Researcher: This site on a gammaproteobacterial arylsulfatase mixes an exposed strand edge with greasy patches and charged helices. How can a small protein meet all of those at once?

The target sequence is: MDPRRITVIHATEASMAPVTDAFDRNWSEAELTHILDDGLSRDRQRQPQLTDDLRRRIHRLAAYAADCGAEAVLFACSAFGDAIEAAARRLAIPVLKPNEAMFRAALDCGDELALLVTFEPAGPAMAAEFGELANRAQPSARLTTVYVPGALDTLRRGDESKHNSLIAAAAGRVSGADAIMLGQFSMACANADCESAASVPVFTSPDAAVGQLRSLLHGN

The starting 64-residue minibinder is: MSEEEKQEFEEEFKKRYDEVVKKFGKKNLTLVFSIQGEELPVPLQGKSKEEIYEEIKRFAASFN

This is the structural model for those sequences.
């Protein structure tokens, strides 16, 4: 049986290794292909809102992946949520946003959720994205955002062990949460250390998204 | 496309291609180039750097 082809669309190279690692951990049988359009990130930053041109570009990228035989598409970039949803409605294959699987998995654990971030400006943006989903699905949910200072710098210097230990220490200090979410794709490598330190489930976007993709395509 | 635009595109291509291919290889990777508001997806597997660059140049020339 031929492997299932999954295409991941990246607006920056930074998400490529975390996604590859998540497929290796959770679904190594899949045929993973990458599309990198690093102009997406630059073009999105230059606009105060998502333009019709960018919406059409998101659709064309997903459609191209489908034309090349993708059985599902994952976007590893979150600034295009409405456009990704619109593409998902028009295409015959699943088209997923980067963080939705993680958000839903965490919401299934309860109402008190923690989001750890290593890039402080990402906290409010991800909280807004979470709030849009939670207001529809589970309006009693509460999100606490926790910034982990220093961790991103250690990762940039190549000290993954220190990066992971800083995040795990922060996860261990979380109290009163039903689940913990690791906000950046680059934090996924800390997941095992966080699971060891925390008393509640820990979720990452790349691992959760790969699990959802596998379930969608295998009916499981 | 002006000569200045061609030179800027060439420099961006060289930098972008070398950085990405060094880190991730060419297998199962498509790069997208945007030229005059149009996207050109270029699968890298099985192509030399020179072949990829010529494909991009032909695409750019098609707007004449």
């Amino acid at each position: 049986m031929d492997p299932r082809r999954i295409t991941v669309i990246h607006a920056t190279e930074a998400s490529m290794a975390p996604v590859t690692d998540a497929f290796d951990r959770n679904w190594s049988e899949a045929e993973l292909t990458h599309i990198l359009d690093d102009g997406l990130s630059r073009d999105r930053q230059r606009q105060p809102q998502l333009t019709d041109d960018l919406r059409r570009r998101i659709h064309r990228l997903a459609a191209y992946a489908a034309d090349c035989g993708a059985e599902a598409v994952l976007f590893a970039c979150s600034a295009f949520g409405d456009a990704i949803e619109a593409a998902a409605r028009r295409l015959a294959i699943p088209v997923l946003k980067p963080n939705e699987a993680m958000f839903r998995a965490a919401l299934d654990c309860g109402d008190e959720l923690a989001l750890l971030v290593t890039f402080e400006p990402a906290g409010p943006a991800m909280a807004a994205e979470f709030g849009e989903l939670a207001n529809r699905a589970q309006p009693s949910a509460r999100l606490t955002t926790v910034y982990v200072p220093g961790a991103l710098d250690t990762l940039r210097r190549g000290d993954e062990s220190k990066h992971n230990s800083l995040i795990a220490a922060a996860a261990g200090r979380v109290s009163g949460a039903d689940a913990i979410m690791l906000g950046q794709f680059s934090m996924a490598c800390a997941n095992a250390d966080c699971e060891s330190a925390a008393s509640v489930p820990v979720f990452t976007s790349p691992d959760a998204a790969v699990g959802q993709l596998r379930s969608l395509l295998h009916g499981n | 496309m002006s000569e200045e635009e061609k030179q800027e595109f060439e420099e961006e291509f060289k930098k972008r291609y070398d950085e990405v291919v060094k880190k991730f290889g060419k297998k199962n990777l498509t790069l997208v180039f945007s030229i005059q508001g149009e996207e050109l997806p270029v699968p890298l597997q099985g192509k030399s750097k020179e072949e990829i660059y010529e494909e991009i140049k032909r695409f750019a020339a098609s707007f004449n």

Modeller: Its first strand pairs with the backbone of target His34 and Leu36, flanked by a helix and a second strand. All structures and binding outcomes here are computed predictions, not measurements.

Researcher: What does T30S+P41Q do?

Modeller: It brings a large predicted loss. Binder Ser30 keeps the backbone hydrogen bonds but, lacking threonine's methyl, stops touching target Ile35. Gln41 still meets target Tyr64, while binder Glu39 loses its salt bridge to target Arg57. Neither substitution can be blamed alone.

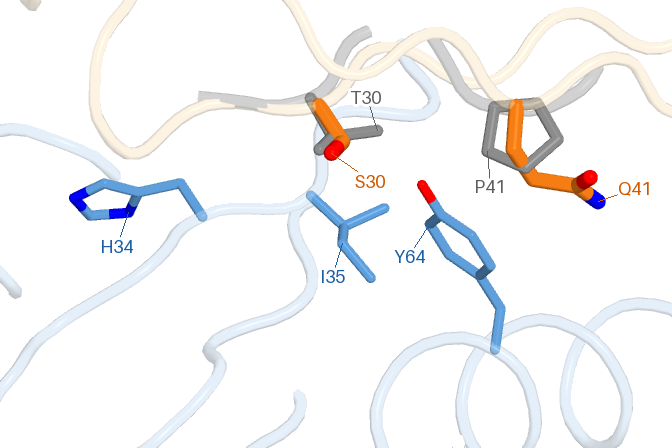
T30S+P41Q, with old side chains gray, new ones orange, and target His34, Ile35 and Tyr64 blue. The close-ups each come from a single predicted structure, whose polar contacts are dashed; the description keeps to bonds found in a majority of the models.

Researcher: And N28V+V32M?

Modeller: That is expected to be a much weaker binder. Originally, binder Asn28 lies against target Thr33, and Val32 against target Leu36, Asp37 and Leu61. The variant cannot be placed reliably, so its contacts are unknown.

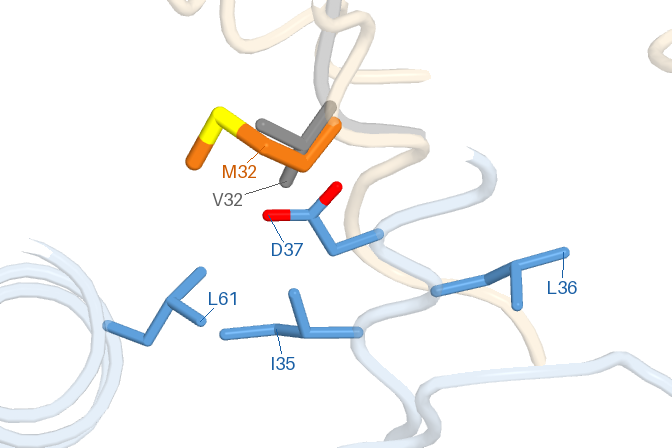
V32M with target Ile35, Leu36, Asp37 and Leu61.

Researcher: What about E39L?

Modeller: A predicted gain, and it becomes the baseline. On the binder's second strand, Glu39 forms salt bridges with target Arg57 and Arg60; leucine instead rests against both. Arginine has a hydrocarbon stem, and covering it may be worth more here than pairing charges.

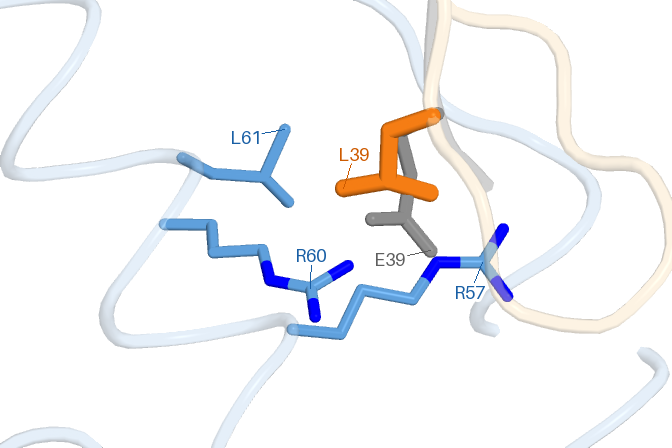
E39L with target Arg57, Arg60 and Leu61.

Researcher: From there, L29G+L39V?

Modeller: The predicted effect is strongly negative. The baseline's Leu29 touches target Met16 and His34. Glycine removes that side chain and valine shortens the one facing the arginines, but no dependable pose shows which matters.

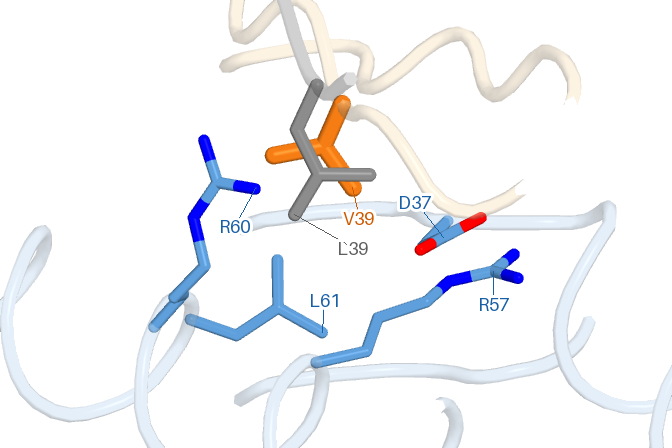
L39V with target Asp37, Arg57, Arg60 and Leu61.

Researcher: How does L29Q fare?

Modeller: It is a poorer predicted binder. Glutamine keeps contact with target His34 but loses Met16, and binder Val20 leaves target Leu36. A polar amide probably suits this greasy spot less well, and a new salt bridge from binder Lys23 to target Glu13 does not compensate.

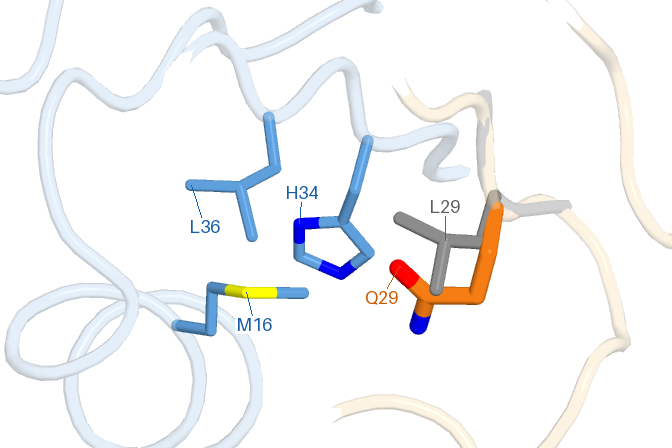
L29Q with target Met16, His34 and Leu36.

Researcher: What comes of G37Y+P41I?

Modeller: A large predicted gain, so both join Leu39 in the baseline. In the binder's loop, Tyr37 trades glycine's backbone hydrogen bond to target Arg60 for packing against Asp53. Ile41, like proline, meets target Tyr64. Binder Lys23 also pairs with target Glu13, and binder Ser34 hydrogen-bonds to target Arg57. Added surface and isoleucine's preference for strands could both help, but this round cannot separate them.

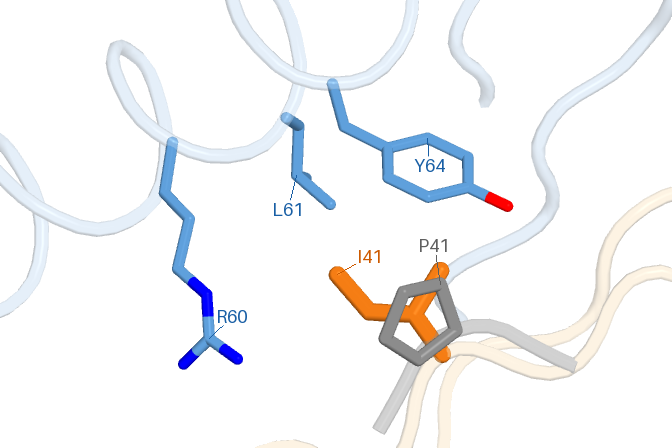
P41I with target Arg60, Leu61 and Tyr64.

Researcher: And Y37G+L39E?

Modeller: The pair is predicted to destabilize the complex greatly. Binder Glu39 forms salt bridges with target Arg56, Arg57 and Arg60, and the Gly37 backbone bonds to Arg56. However, tyrosine's contact with target Asp53 goes, and binder Leu29 leaves target Met16. The polar links apparently cannot replace that packing.

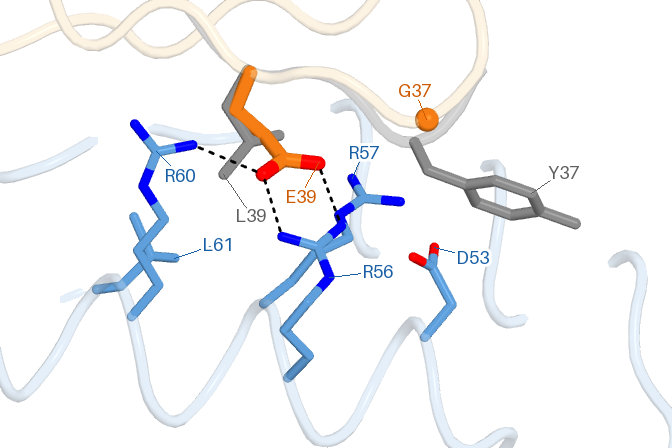
Y37G+L39E with target Asp53, Arg56, Arg57 and Arg60.

Researcher: What happens with E12L+Y37F?

Modeller: Predicted binding suffers a large loss. On the binder's helix, Glu12 pairs with target Arg42, which leucine only grazes. Phe37 still lies against target Asp53, but binder Leu29 loses target Met16. The missing salt bridge is a plausible cause, though tyrosine's hydroxyl disappears too.

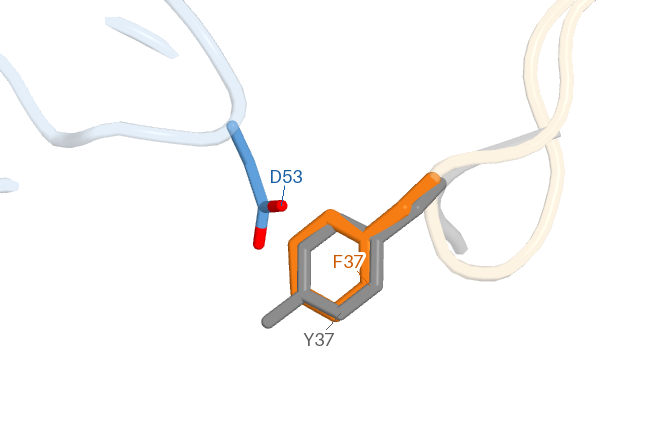
Y37F with target Asp53.

Researcher: How about L29F+I41V?

Modeller: It is expected to be a weaker binder. Phe29 keeps leucine's partners on the target and adds Leu36, while the smaller Val41 still reaches target Tyr64. These contacts do not explain the decline.

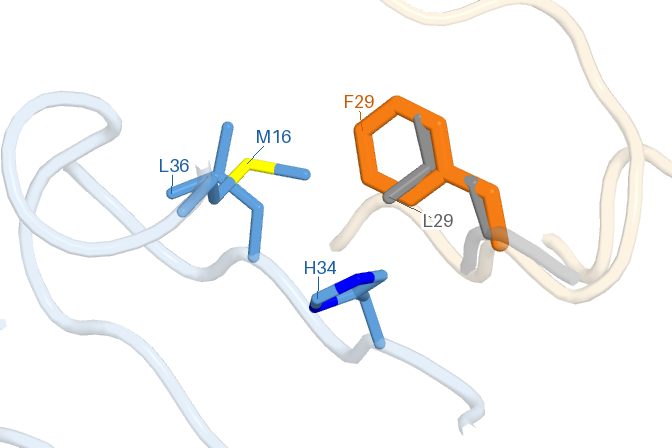
L29F with target Met16, His34 and Leu36.

Researcher: And N28Q?

Modeller: Predicted binding is essentially unchanged, and the baseline keeps Asn28. This binder loop residue swaps a hydrogen bond to the target's Leu32 backbone for one to Glu31, while retaining its contacts with target Thr33 and His34. Either amide seems to find a partner.

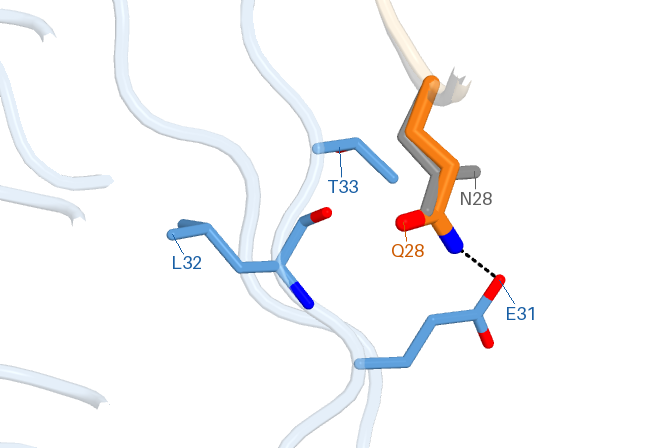
N28Q with target Glu31, Leu32 and Thr33.

Researcher: What does I41L give?

Modeller: The predicted effect is negative. Both isomers touch target Tyr64, but binder Ser34 loses its hydrogen bond to target Arg57. Isoleucine branches closer to the backbone, which may hold the second strand in a better position.

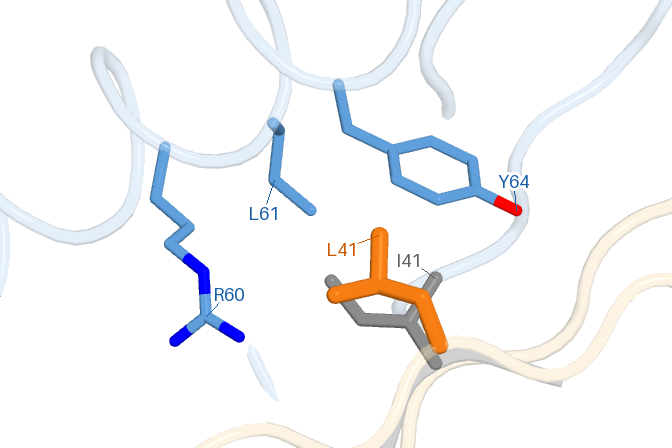
I41L with target Arg60, Leu61 and Tyr64.

Researcher: What of V32L+Y37N?

Modeller: It is a far poorer predicted binder. Binder Leu32 keeps valine's contacts and adds target Leu61, and Asn37 adds a hydrogen bond to target Asp53. Yet binder Phe24, Leu29 and Ser34 lose target Glu13, Met16 and Arg57, respectively. The local additions may disturb the wider fit.

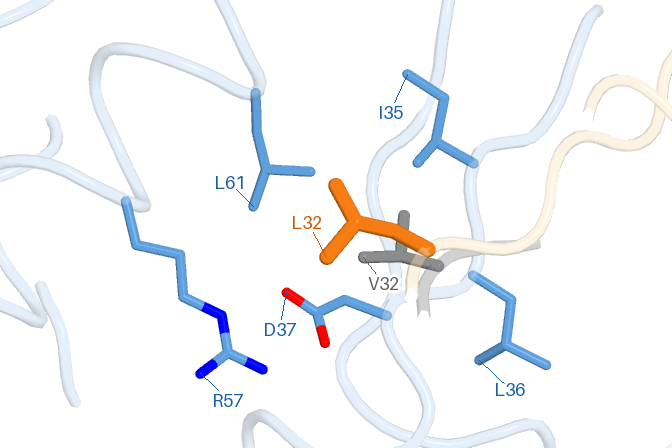
V32L with target Ile35, Leu36, Asp37, Arg57 and Leu61.

Researcher: And F24V+L29F?

Modeller: This round gives a predicted loss. On the binder's helix, Phe24 covers target Glu13 and Met16, whereas valine reaches only Met16. Phe29 again adds target Leu36, and binder Arg16 comes near the like-charged target Arg42. Reduced coverage or repulsion could contribute, as could the bulk of Phe29.

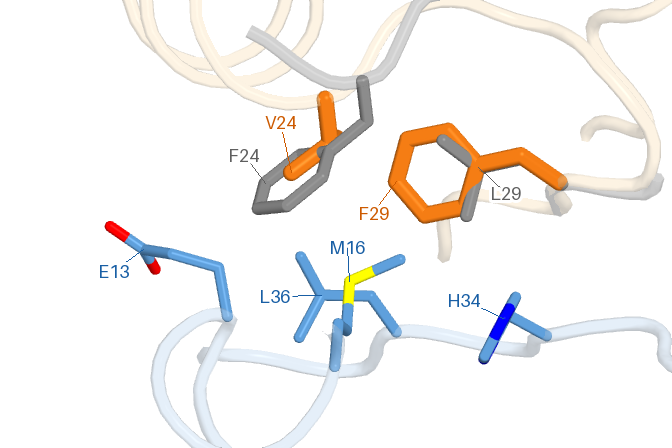
F24V+L29F with target Glu13, Met16, His34 and Leu36.

Researcher: What about F24Y?

Modeller: It is predicted to destabilize the complex severely. Tyrosine keeps the ring's contacts and hydrogen-bonds to the backbone of target Ala17, but binder Leu29 loses target Met16. Accommodating the hydroxyl may upset the neighbouring hydrophobic packing.

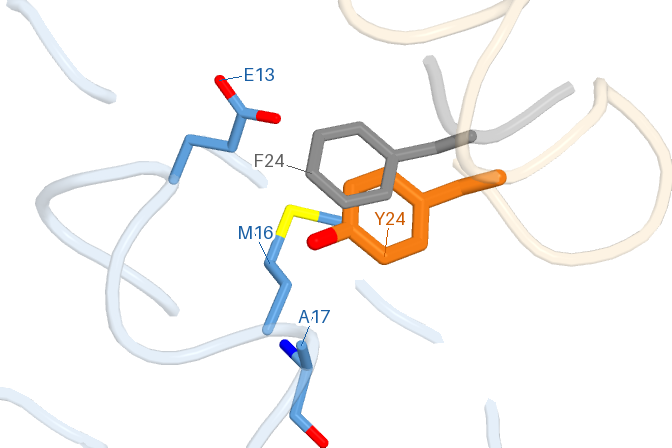
F24Y with target Glu13, Met16 and Ala17.

Researcher: And the combination F24Y+Y37G?

Modeller: A much weaker binder is expected. Tyr24 touches target Met16 but not Glu13, Gly37 has no lasting partner in place of target Asp53, and binder Leu29 again leaves Met16. Since F24Y is costly alone, glycine's share is unclear.

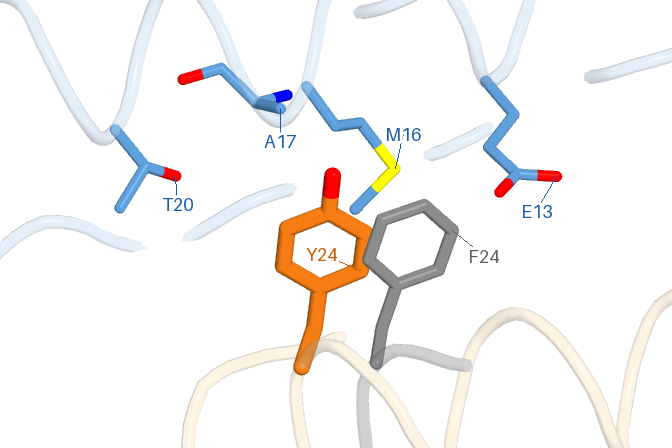
F24Y with target Glu13, Met16, Ala17 and Thr20.

Researcher: How does R16V+T30M do?

Modeller: Its predicted effect is sharply negative. Binder Arg16 forms salt bridges with target Glu13 and Asp38, while valine merely touches Asp38. Met30 keeps threonine's contacts and adds target Tyr64, but binder Glu12 now sits near Asp38, and binder Ser34 loses target Arg57. Removing a positive charge among acids plausibly hurts, though the substitutions are not separated.

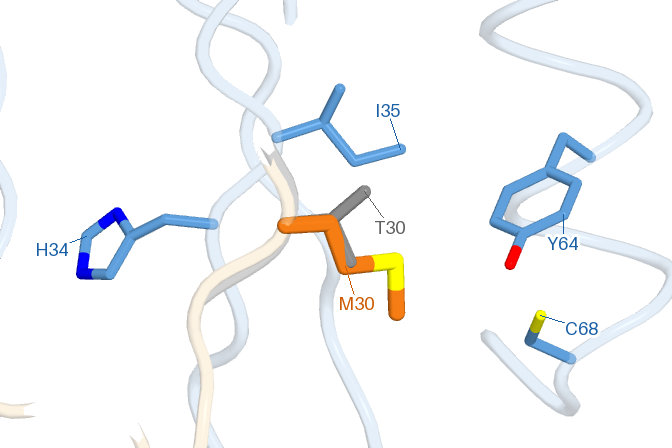
T30M with target His34, Ile35, Tyr64 and Cys68.

Researcher: And L29S?

Modeller: The predicted loss is large, and no trustworthy bound arrangement emerges. Small, polar serine presumably cannot replace leucine against target Met16 and His34, consistent with the glutamine and glycine variants.

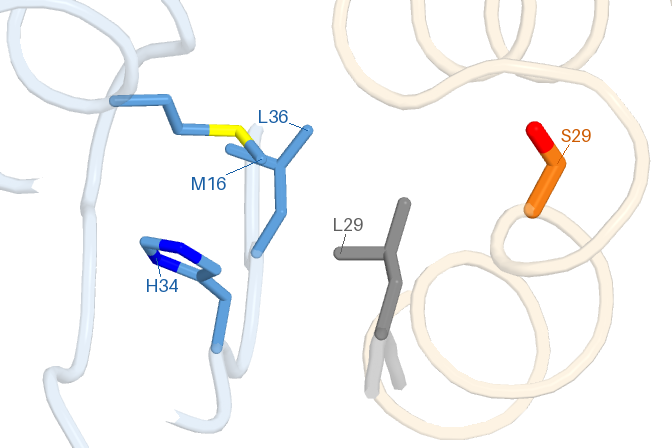
L29S, laid onto the earlier design's pose, with target Met16, His34 and Leu36.

Researcher: Which design ranks highest overall?

Modeller: The one carrying G37Y+E39L+P41I, a far better predicted binder than the start.

Its sequence is: MSEEEKQEFEEEFKKRYDEVVKKFGKKNLTLVFSIQYELLIVPLQGKSKEEIYEEIKRFAASFN

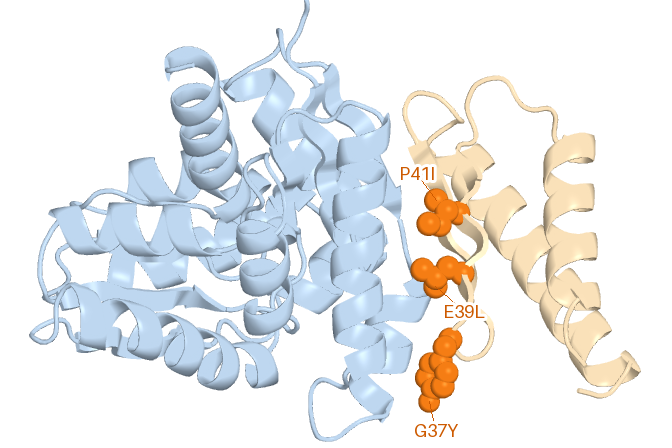
The whole final complex, with the target pale blue, the binder pale orange and the G37Y+E39L+P41I side chains as orange spheres.

Researcher: So what does this target want from a binder?

Modeller: The predictions favor backbone pairing with target His34 and Leu36 through binder Asn28, Thr30 and Val32, with either amide at position 28. Beside it, they favor nonpolar Phe24 and Leu29 against target Met16. Facing the target's other helix, they favor Leu39 along Arg57 and Arg60, beta-branched Ile41 on Tyr64, and Tyr37 against Asp53, although tyrosine's contribution is never isolated. The binder's helix supplies complementary charges: Glu12 for target Arg42, Arg16 for target Glu13 and Asp38, and Lys23 for target Glu13.

On the binder, they disfavor a hydroxyl on the ring at 24, polar residues at 29, glutamate at 39 and leucine at 41. Several variants that add a hydrogen bond or salt bridge while losing packing elsewhere rank lower, so a new contact is best judged alongside the whole interface.